Designing a minibinder for the Enterocloster protease Prp

The binder covers a patch of strands and neighboring loops on Prp, a ribosomal-processing cysteine protease from Enterocloster, where positive charges lie beside aromatic and aliphatic side chains. All structures and binding effects here are computed, not observed.

Target sequence: MTHIYITNGMGYARVKIEGHAGYGAANHLPEGHDLVCASVSILGQTAMQIAIDMESEKKVSIAQMTCTPGLIDLRILPKSAHAKELQDKIEAIRTGFEILSSTFSDYVKMGWGHRQIKSGMVYPDGKCLALGKDREI

Starting binder, 86 residues: MSLEEAKQGFLDIMEAFVEEGAMPSEKFRQEMLEALDEVKSADEVVDLVYMLGAGQSREALDLMVEYVQTGDLEAYRRVREILRNQ

Co-folded model of the target and the binder:
Amino acid sequence: MTHIYITNGMGYARVKIEGHAGYGAANHLPEGHDLVCASVSILGQTAMQIAIDMESEKKVSIAQMTCTPGLIDLRILPKSAHAKELQDKIEAIRTGFEILSSTFSDYVKMGWGHRQIKSGMVYPDGKCLALGKDREI
Amino acid sequence: MSLEEAKQGFLDIMEAFVEEGAMPSEKFRQEMLEALDEVKSADEVVDLVYMLGAGQSREALDLMVEYVQTGDLEAYRRVREILRNQ
């Protein structure tokens, strides 16, 4: 089972992907034929690349990027001027995981973790309440 | 840190924000309290710390995380000093 925890908004983003989907093993498929594992991996790699690219452009700071077998844990801190760009990009990643969770519900779950963050804590650009001034990251 | 200890650490920082004049609004404070009631682990409290401190320096934010994770009173005292000097 792969568990997905995403927080997105309020000048902060987190993408945590933990565990193995187990789809290939459960369906007696050869190694490298786990479509669910491959789909999770590309979404996770894309999230990491977004963070890397935006950091190289000095739009964000990466507070954490853990990438080990069975775990990606990414925490991103945007500058207030670029918070909307980050939010929009991470929202696309979240949508991809919602599709996987819906399609492969026995193998991918969106964790209660993103339910812990009420929609009121995720807000549009210009409503980053604590980002009243630009700050170096 | 237990979930309850982490939650108390977060409440301590929230009170520091109010007392030092760093809390953006009462609406924001209430939204953070509502979110705190829904967290299920100390790790998730850290996510709230990152959201609360999104407008703060990286130094202040890292100290806030340290306090919630460890209970280190020196980290807490340093956070208050930073907030006071803004």

Each step mutates the baseline, the best design so far, and is compared with it. Mutations are always in the binder.

Step 1. Binder Y50, in helix 3, rests against target Y12, A63, R75 and L77. Could Y50W strengthen binding?

Prediction: No, binding likely stays level, and Y50 is kept. Tryptophan touches the same residues, while the binder shifts and its helix 4 loses contact with target L77. The site seems to accept a larger ring without rewarding it.

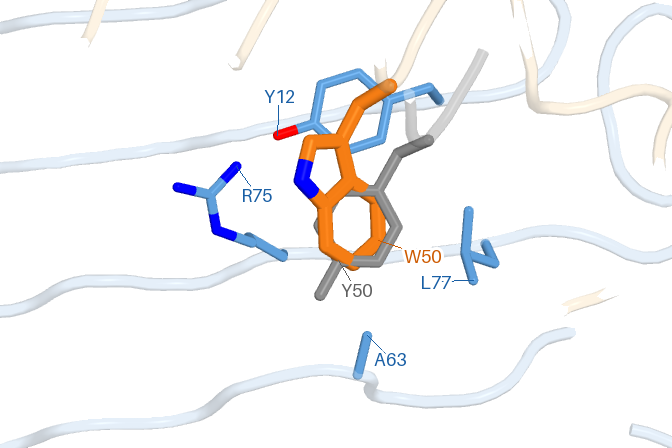
Y50W beside target Y12, A63, R75 and L77, with the old side chain gray, the new one orange and target residues blue. Throughout, dashed lines are the polar contacts of just the one model drawn; some don't hold up in repeat predictions, and the text doesn't count them.

Step 2. Binder A54, in the loop after helix 3, touches target G11 and L131. I need a binder at least as good as the baseline. Does Y50W/A54W clear that bar?

Prediction: Yes, it roughly matches it, so the baseline stays. W54 reaches target M10, G11, A83 and R135, but the binder shifts and W50 holds only Y12 and L77. Gains and losses may cancel.

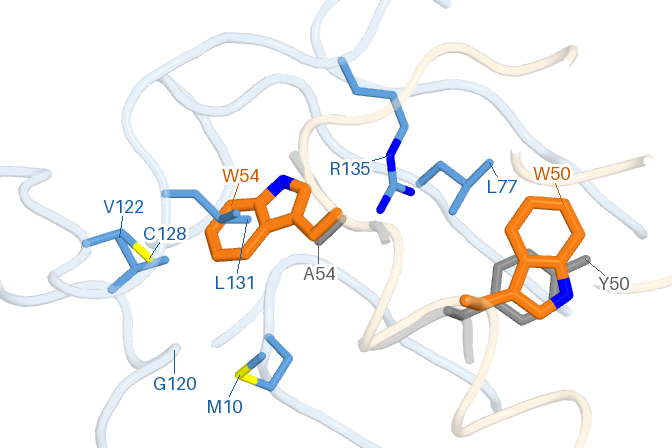
Y50W/A54W with nearby target residues, including M10, L77, L131 and R135.

Step 3. Binder M51, in helix 3, lies against target T7, Y12, I117 and M121. Does M51K reduce binding?

Prediction: No, it increases it, and M51K joins the baseline. Lysine touches target T7, M10 and Y12 and hydrogen-bonds to T7. As the binder shifts, its E44 and D47 gain hydrogen bonds to target W112 and Y5. A long chain with a polar tip probably suits this partly polar spot.

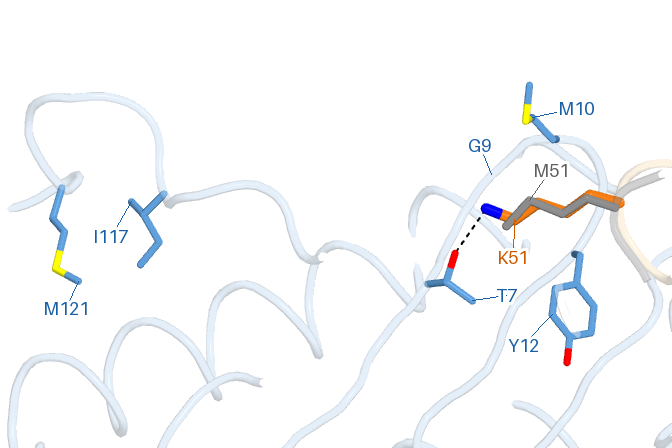
M51K among target T7, G9, M10, Y12, I117 and M121.

Step 4. Binder G9, in helix 1, and D72, in a loop, have no lasting contact with Prp. Could G9A/D72S boost binding?

Prediction: No, binding likely holds, and neither is kept. Both new residues also stay off the target, which may explain the tie.

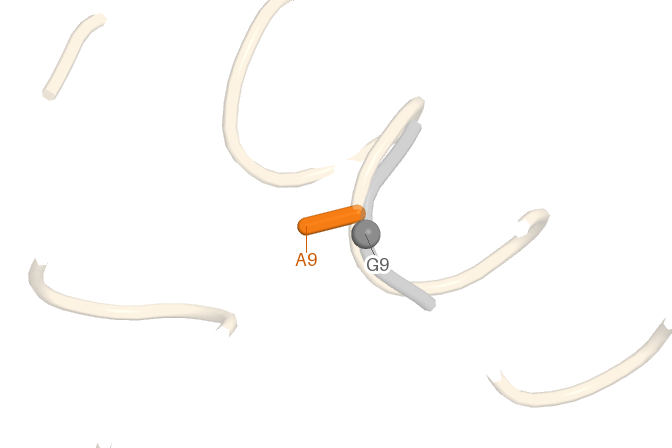
G9A, with no target residue near enough to draw.

Step 5. Binder D43, in helix 3, forms salt bridges with target R14 and R75 and a backbone hydrogen bond with R75. Does D43W at least equal the baseline?

Prediction: No, it falls far short. No reliable bound arrangement emerges, probably because a bulky, neutral ring cannot replace a small acid between two arginines.

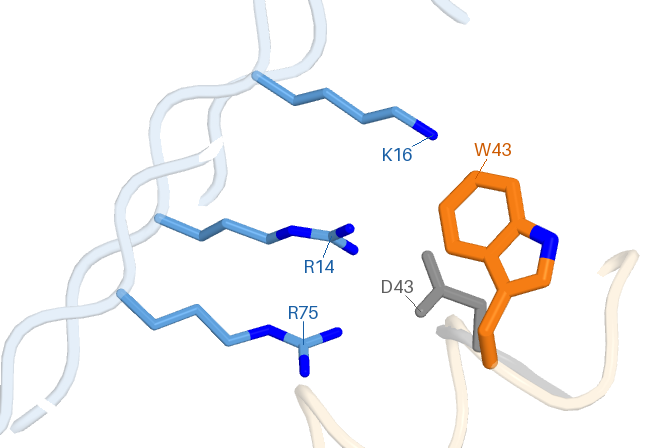
D43W laid onto the earlier pose, beside target R14, K16 and R75.

Step 6. Binder E38, in helix 2, makes no sustained contact with Prp. Does E38R weaken binding?

Prediction: Yes, it weakens it, and is dropped. R38 also stays off the target. Binder E44 loses its hydrogen bond to target W112, but so did it in the neutral step 4, leaving the decline unexplained.

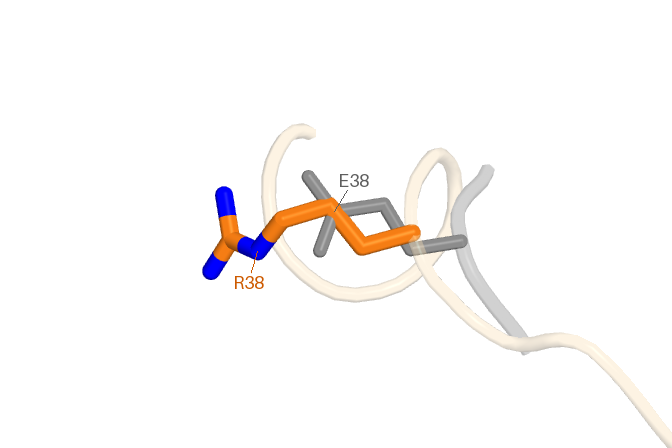
E38R, with no target residue close enough to show.

Step 7. Binder D43 pairs with the two target arginines, while binder L61, in helix 4, grazes target L77. Could D43E/L61G improve binding?

Prediction: No, it likely reduces binding greatly, and no dependable pose is found. Glutamate keeps the charge but may be too long, and glycine may destabilize the helix. Either could be responsible.

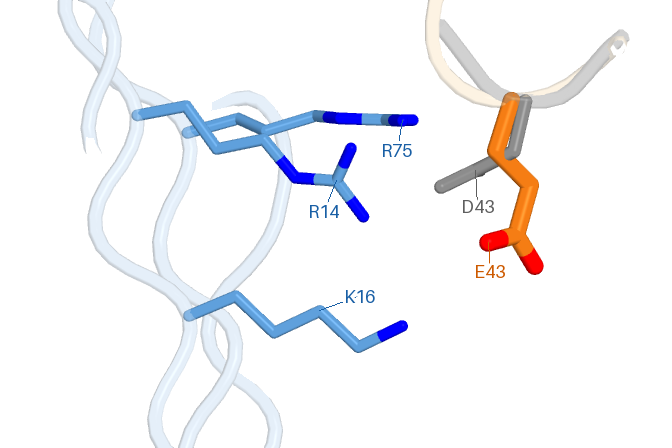
D43E laid onto the earlier pose, near target R14, K16 and R75.

Step 8. Binder I13, in helix 1, and A60, in helix 4, have no regular target partners. Does I13F/A60L meet the baseline's standard?

Prediction: Yes, and surpasses it, so both are carried forward. Neither new residue touches Prp, so contacts do not explain the gain. Larger hydrophobic side chains might firm up the binder's own fold.

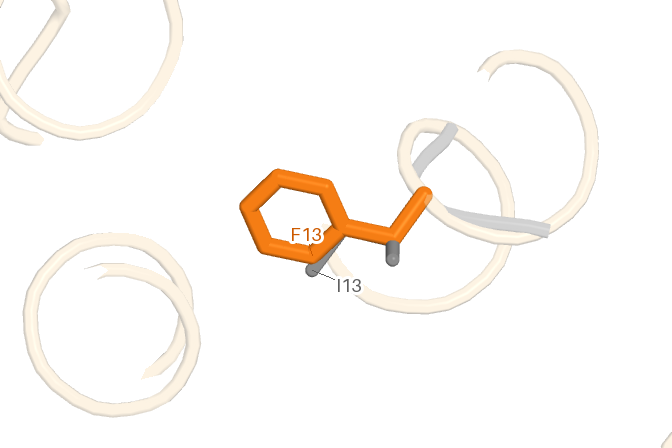
I13F, with no target residue within drawing range.

Step 9. In this baseline, binder E38 still has no lasting target contact. Does E38R reduce binding here?

Prediction: Yes, it reduces it, and is not kept. Binder R38 and K40 now touch target W112, while D43 loses its backbone hydrogen bond to target R75. Reaching W112 is apparently not enough.

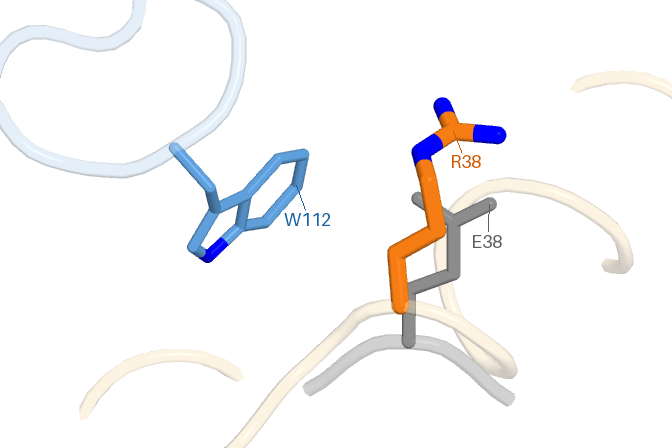
E38R beside target W112.

Step 10. In helix 3, binder E44 touches target W112. Binder D47 lies against target T7, hydrogen-bonds to Y12 and forms salt bridges with R14 and R75. Could E44D/D47E tighten binding?

Prediction: No, it likely loosens it, so both are discarded. E47 keeps the salt bridges, but D44 loses contact and the binder shifts. Its D43 nears the like-charged target D73, and its K51 loses the hydrogen bond to T7. Side-chain length seems to matter along with charge.

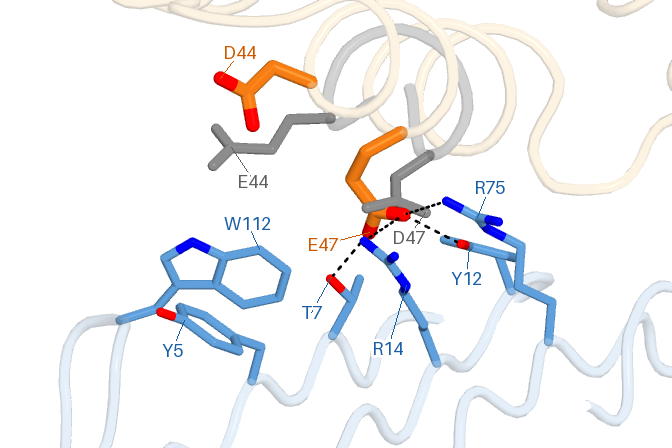
E44D/D47E among target Y5, T7, Y12, R14, R75 and W112.

Step 11. In helix 2, binder E31 lies against target M10, while E38 has no steady partner. Is E31I/E38R at least as good as the baseline?

Prediction: Yes, it exceeds it, and both join the baseline. I31 rests on target M10 and R38 on W112, while binder E44 moves from W112 to Y5. Since E38R alone hurts this same baseline, E31I makes the difference, plausibly by giving methionine a hydrophobic partner. Whether R38 helps alongside it is untested.

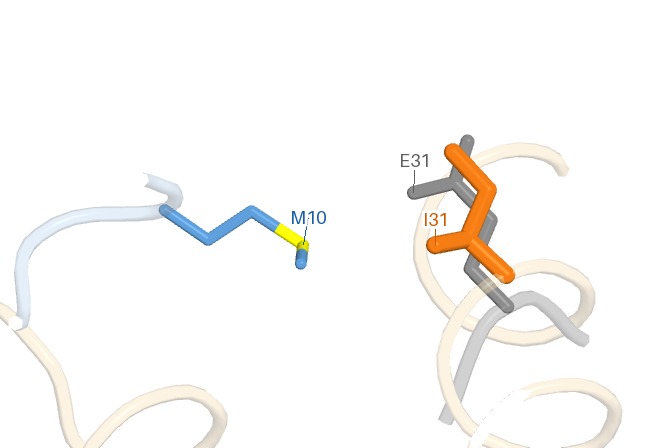
E31I next to target M10.

Step 12. Binder R58, in helix 4, hydrogen-bonds to target S61 and leans on L77. Does R58W lower binding?

Prediction: Yes, sharply, and it is dropped. The complex has no trustworthy pose. A rigid ring probably cannot reproduce arginine's flexible reach and polar tip.

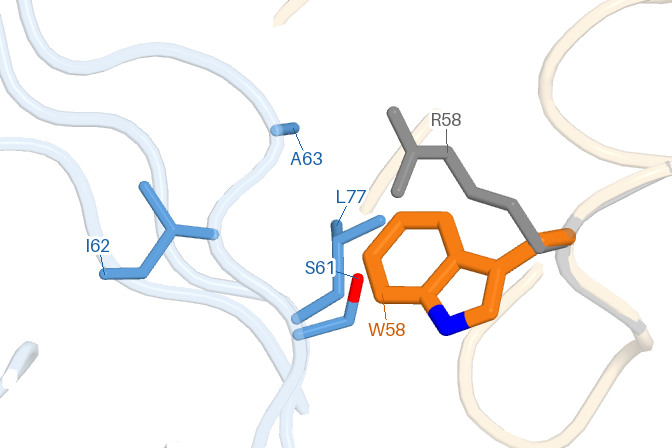
R58W laid onto the earlier pose, near target S61, I62, A63 and L77.

Step 13. Binder K40, in a loop, brushes target W112, and E44 touches target Y5. Could K40L/E44K enhance binding?

Prediction: No, it likely weakens binding greatly. The binder docks differently, with neither new residue in steady contact. A positive charge near the target's arginines may be unwelcome, though the two mutations are not separated.

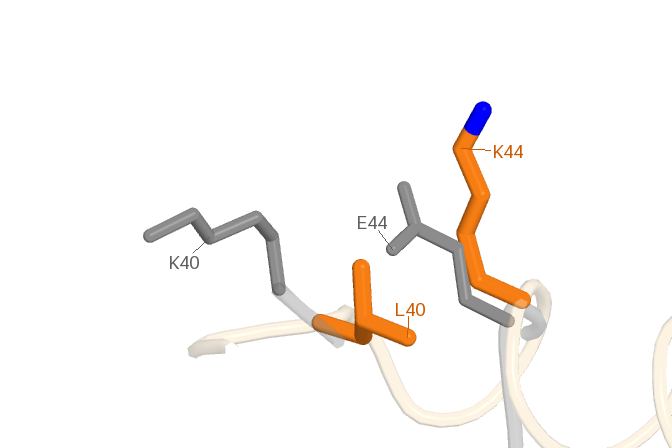
K40L/E44K, with the old binder laid onto the new pose and no target residue near enough to draw.

Step 14. Binder L61 only skims target L77. Does L61V keep up with the baseline?

Prediction: No, it falls far behind. V61 makes no lasting contact, and binder E44 and D47 lose their links to target Y5. So light a contact hardly explains the size of the loss. Valine, like glycine in step 7, is smaller and less suited to helices, so leucine may be supporting helix 4.

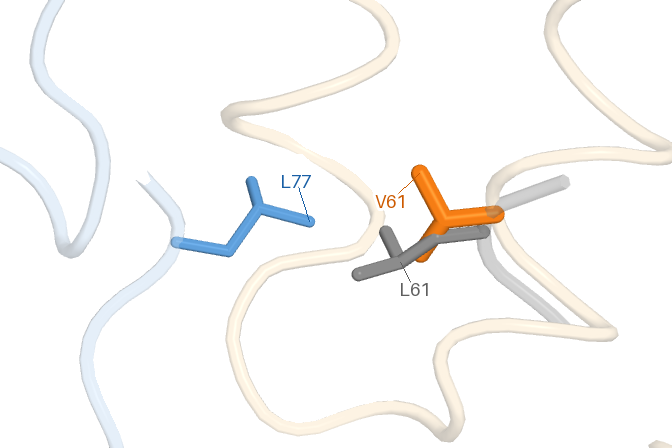
L61V beside target L77.

Step 15. Binder D47 hydrogen-bonds to target Y5 and Y12, touches T7, and forms salt bridges with R14 and R75. Does D47M diminish binding?

Prediction: Yes, severely, leaving no convincing pose. Methionine lacks the carboxylate that presumably ties these tyrosines and arginines to the binder.

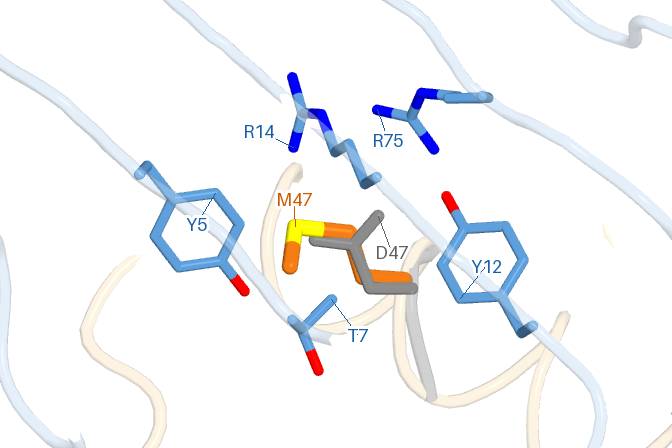
D47M laid onto the earlier pose, among target Y5, T7, Y12, R14 and R75.

Step 16. Binder E44 touches target Y5, while K51 hydrogen-bonds to target T7 and lies along M10 and Y12. Could E44L/K51L raise affinity?

Prediction: No, it likely lowers it greatly. The binder sits differently, and neither leucine holds a target contact. Losing the polar tip at 51 fits step 3, but E44L may share the blame.

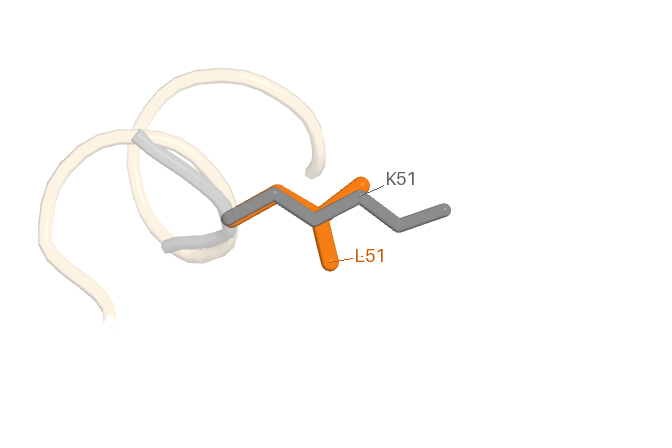
K51L, with the old binder laid onto the new pose and no target residue close enough to show.

Step 17. Binder E44 meets target Y5, and Y50 covers target Y12 and L77. Does E44A/Y50V reach the baseline's level?

Prediction: No, it falls far below. The pose changes, and both smaller residues lose contact. Valine may be too short for a site that accepts tyrosine or tryptophan, although E44A could also contribute.

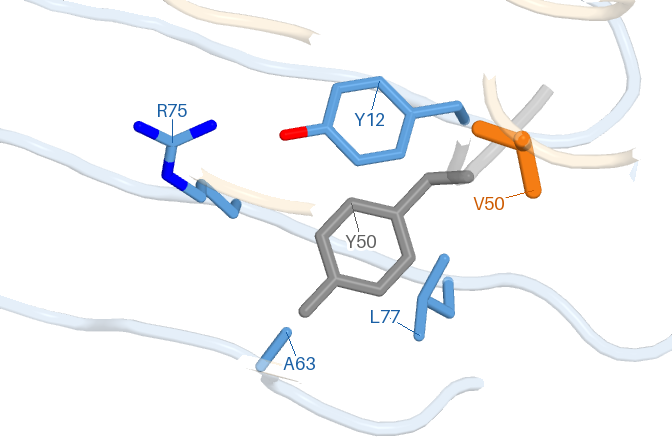
Y50V near target Y12, A63, R75 and L77.

The best design is the one from step 11, carrying I13F/E31I/E38R/M51K/A60L. It is predicted to bind far better than the start, with a confidently modelled interface.

Final binder: MSLEEAKQGFLDFMEAFVEEGAMPSEKFRQIMLEALDRVKSADEVVDLVYKLGAGQSRELLDLMVEYVQTGDLEAYRRVREILRNQ

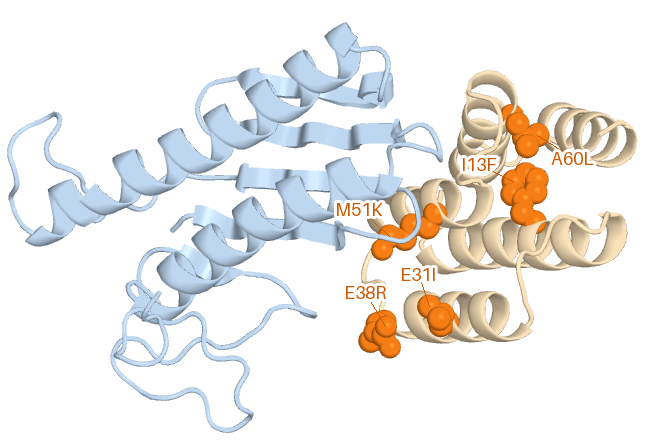
The final complex, with the target pale blue, the binder pale orange and side chains that differ from the start as orange spheres.

The predictions favor an interface centered on binder helix 3, with aspartates at 43 and 47 facing target R14 and R75. They favor an aromatic ring at 50 over target Y12 and L77, and a lysine at 51 reaching target T7. Around that center, they favor arginine at 58 for target S61 and L77, and hydrophobic cover for target M10, supplied by binder F28, I31 and M32. Leucine at 61 and the F13/L60 pair are also preferred, perhaps for the binder's fold.

The predictions argue against neutral replacements for the two aspartates, a bulky ring at 58, a smaller residue at 61, and E38R without E31I. Lengthening either aspartate or replacing E44 also fares poorly, though those mutations always come paired with another, so their individual costs remain uncertain.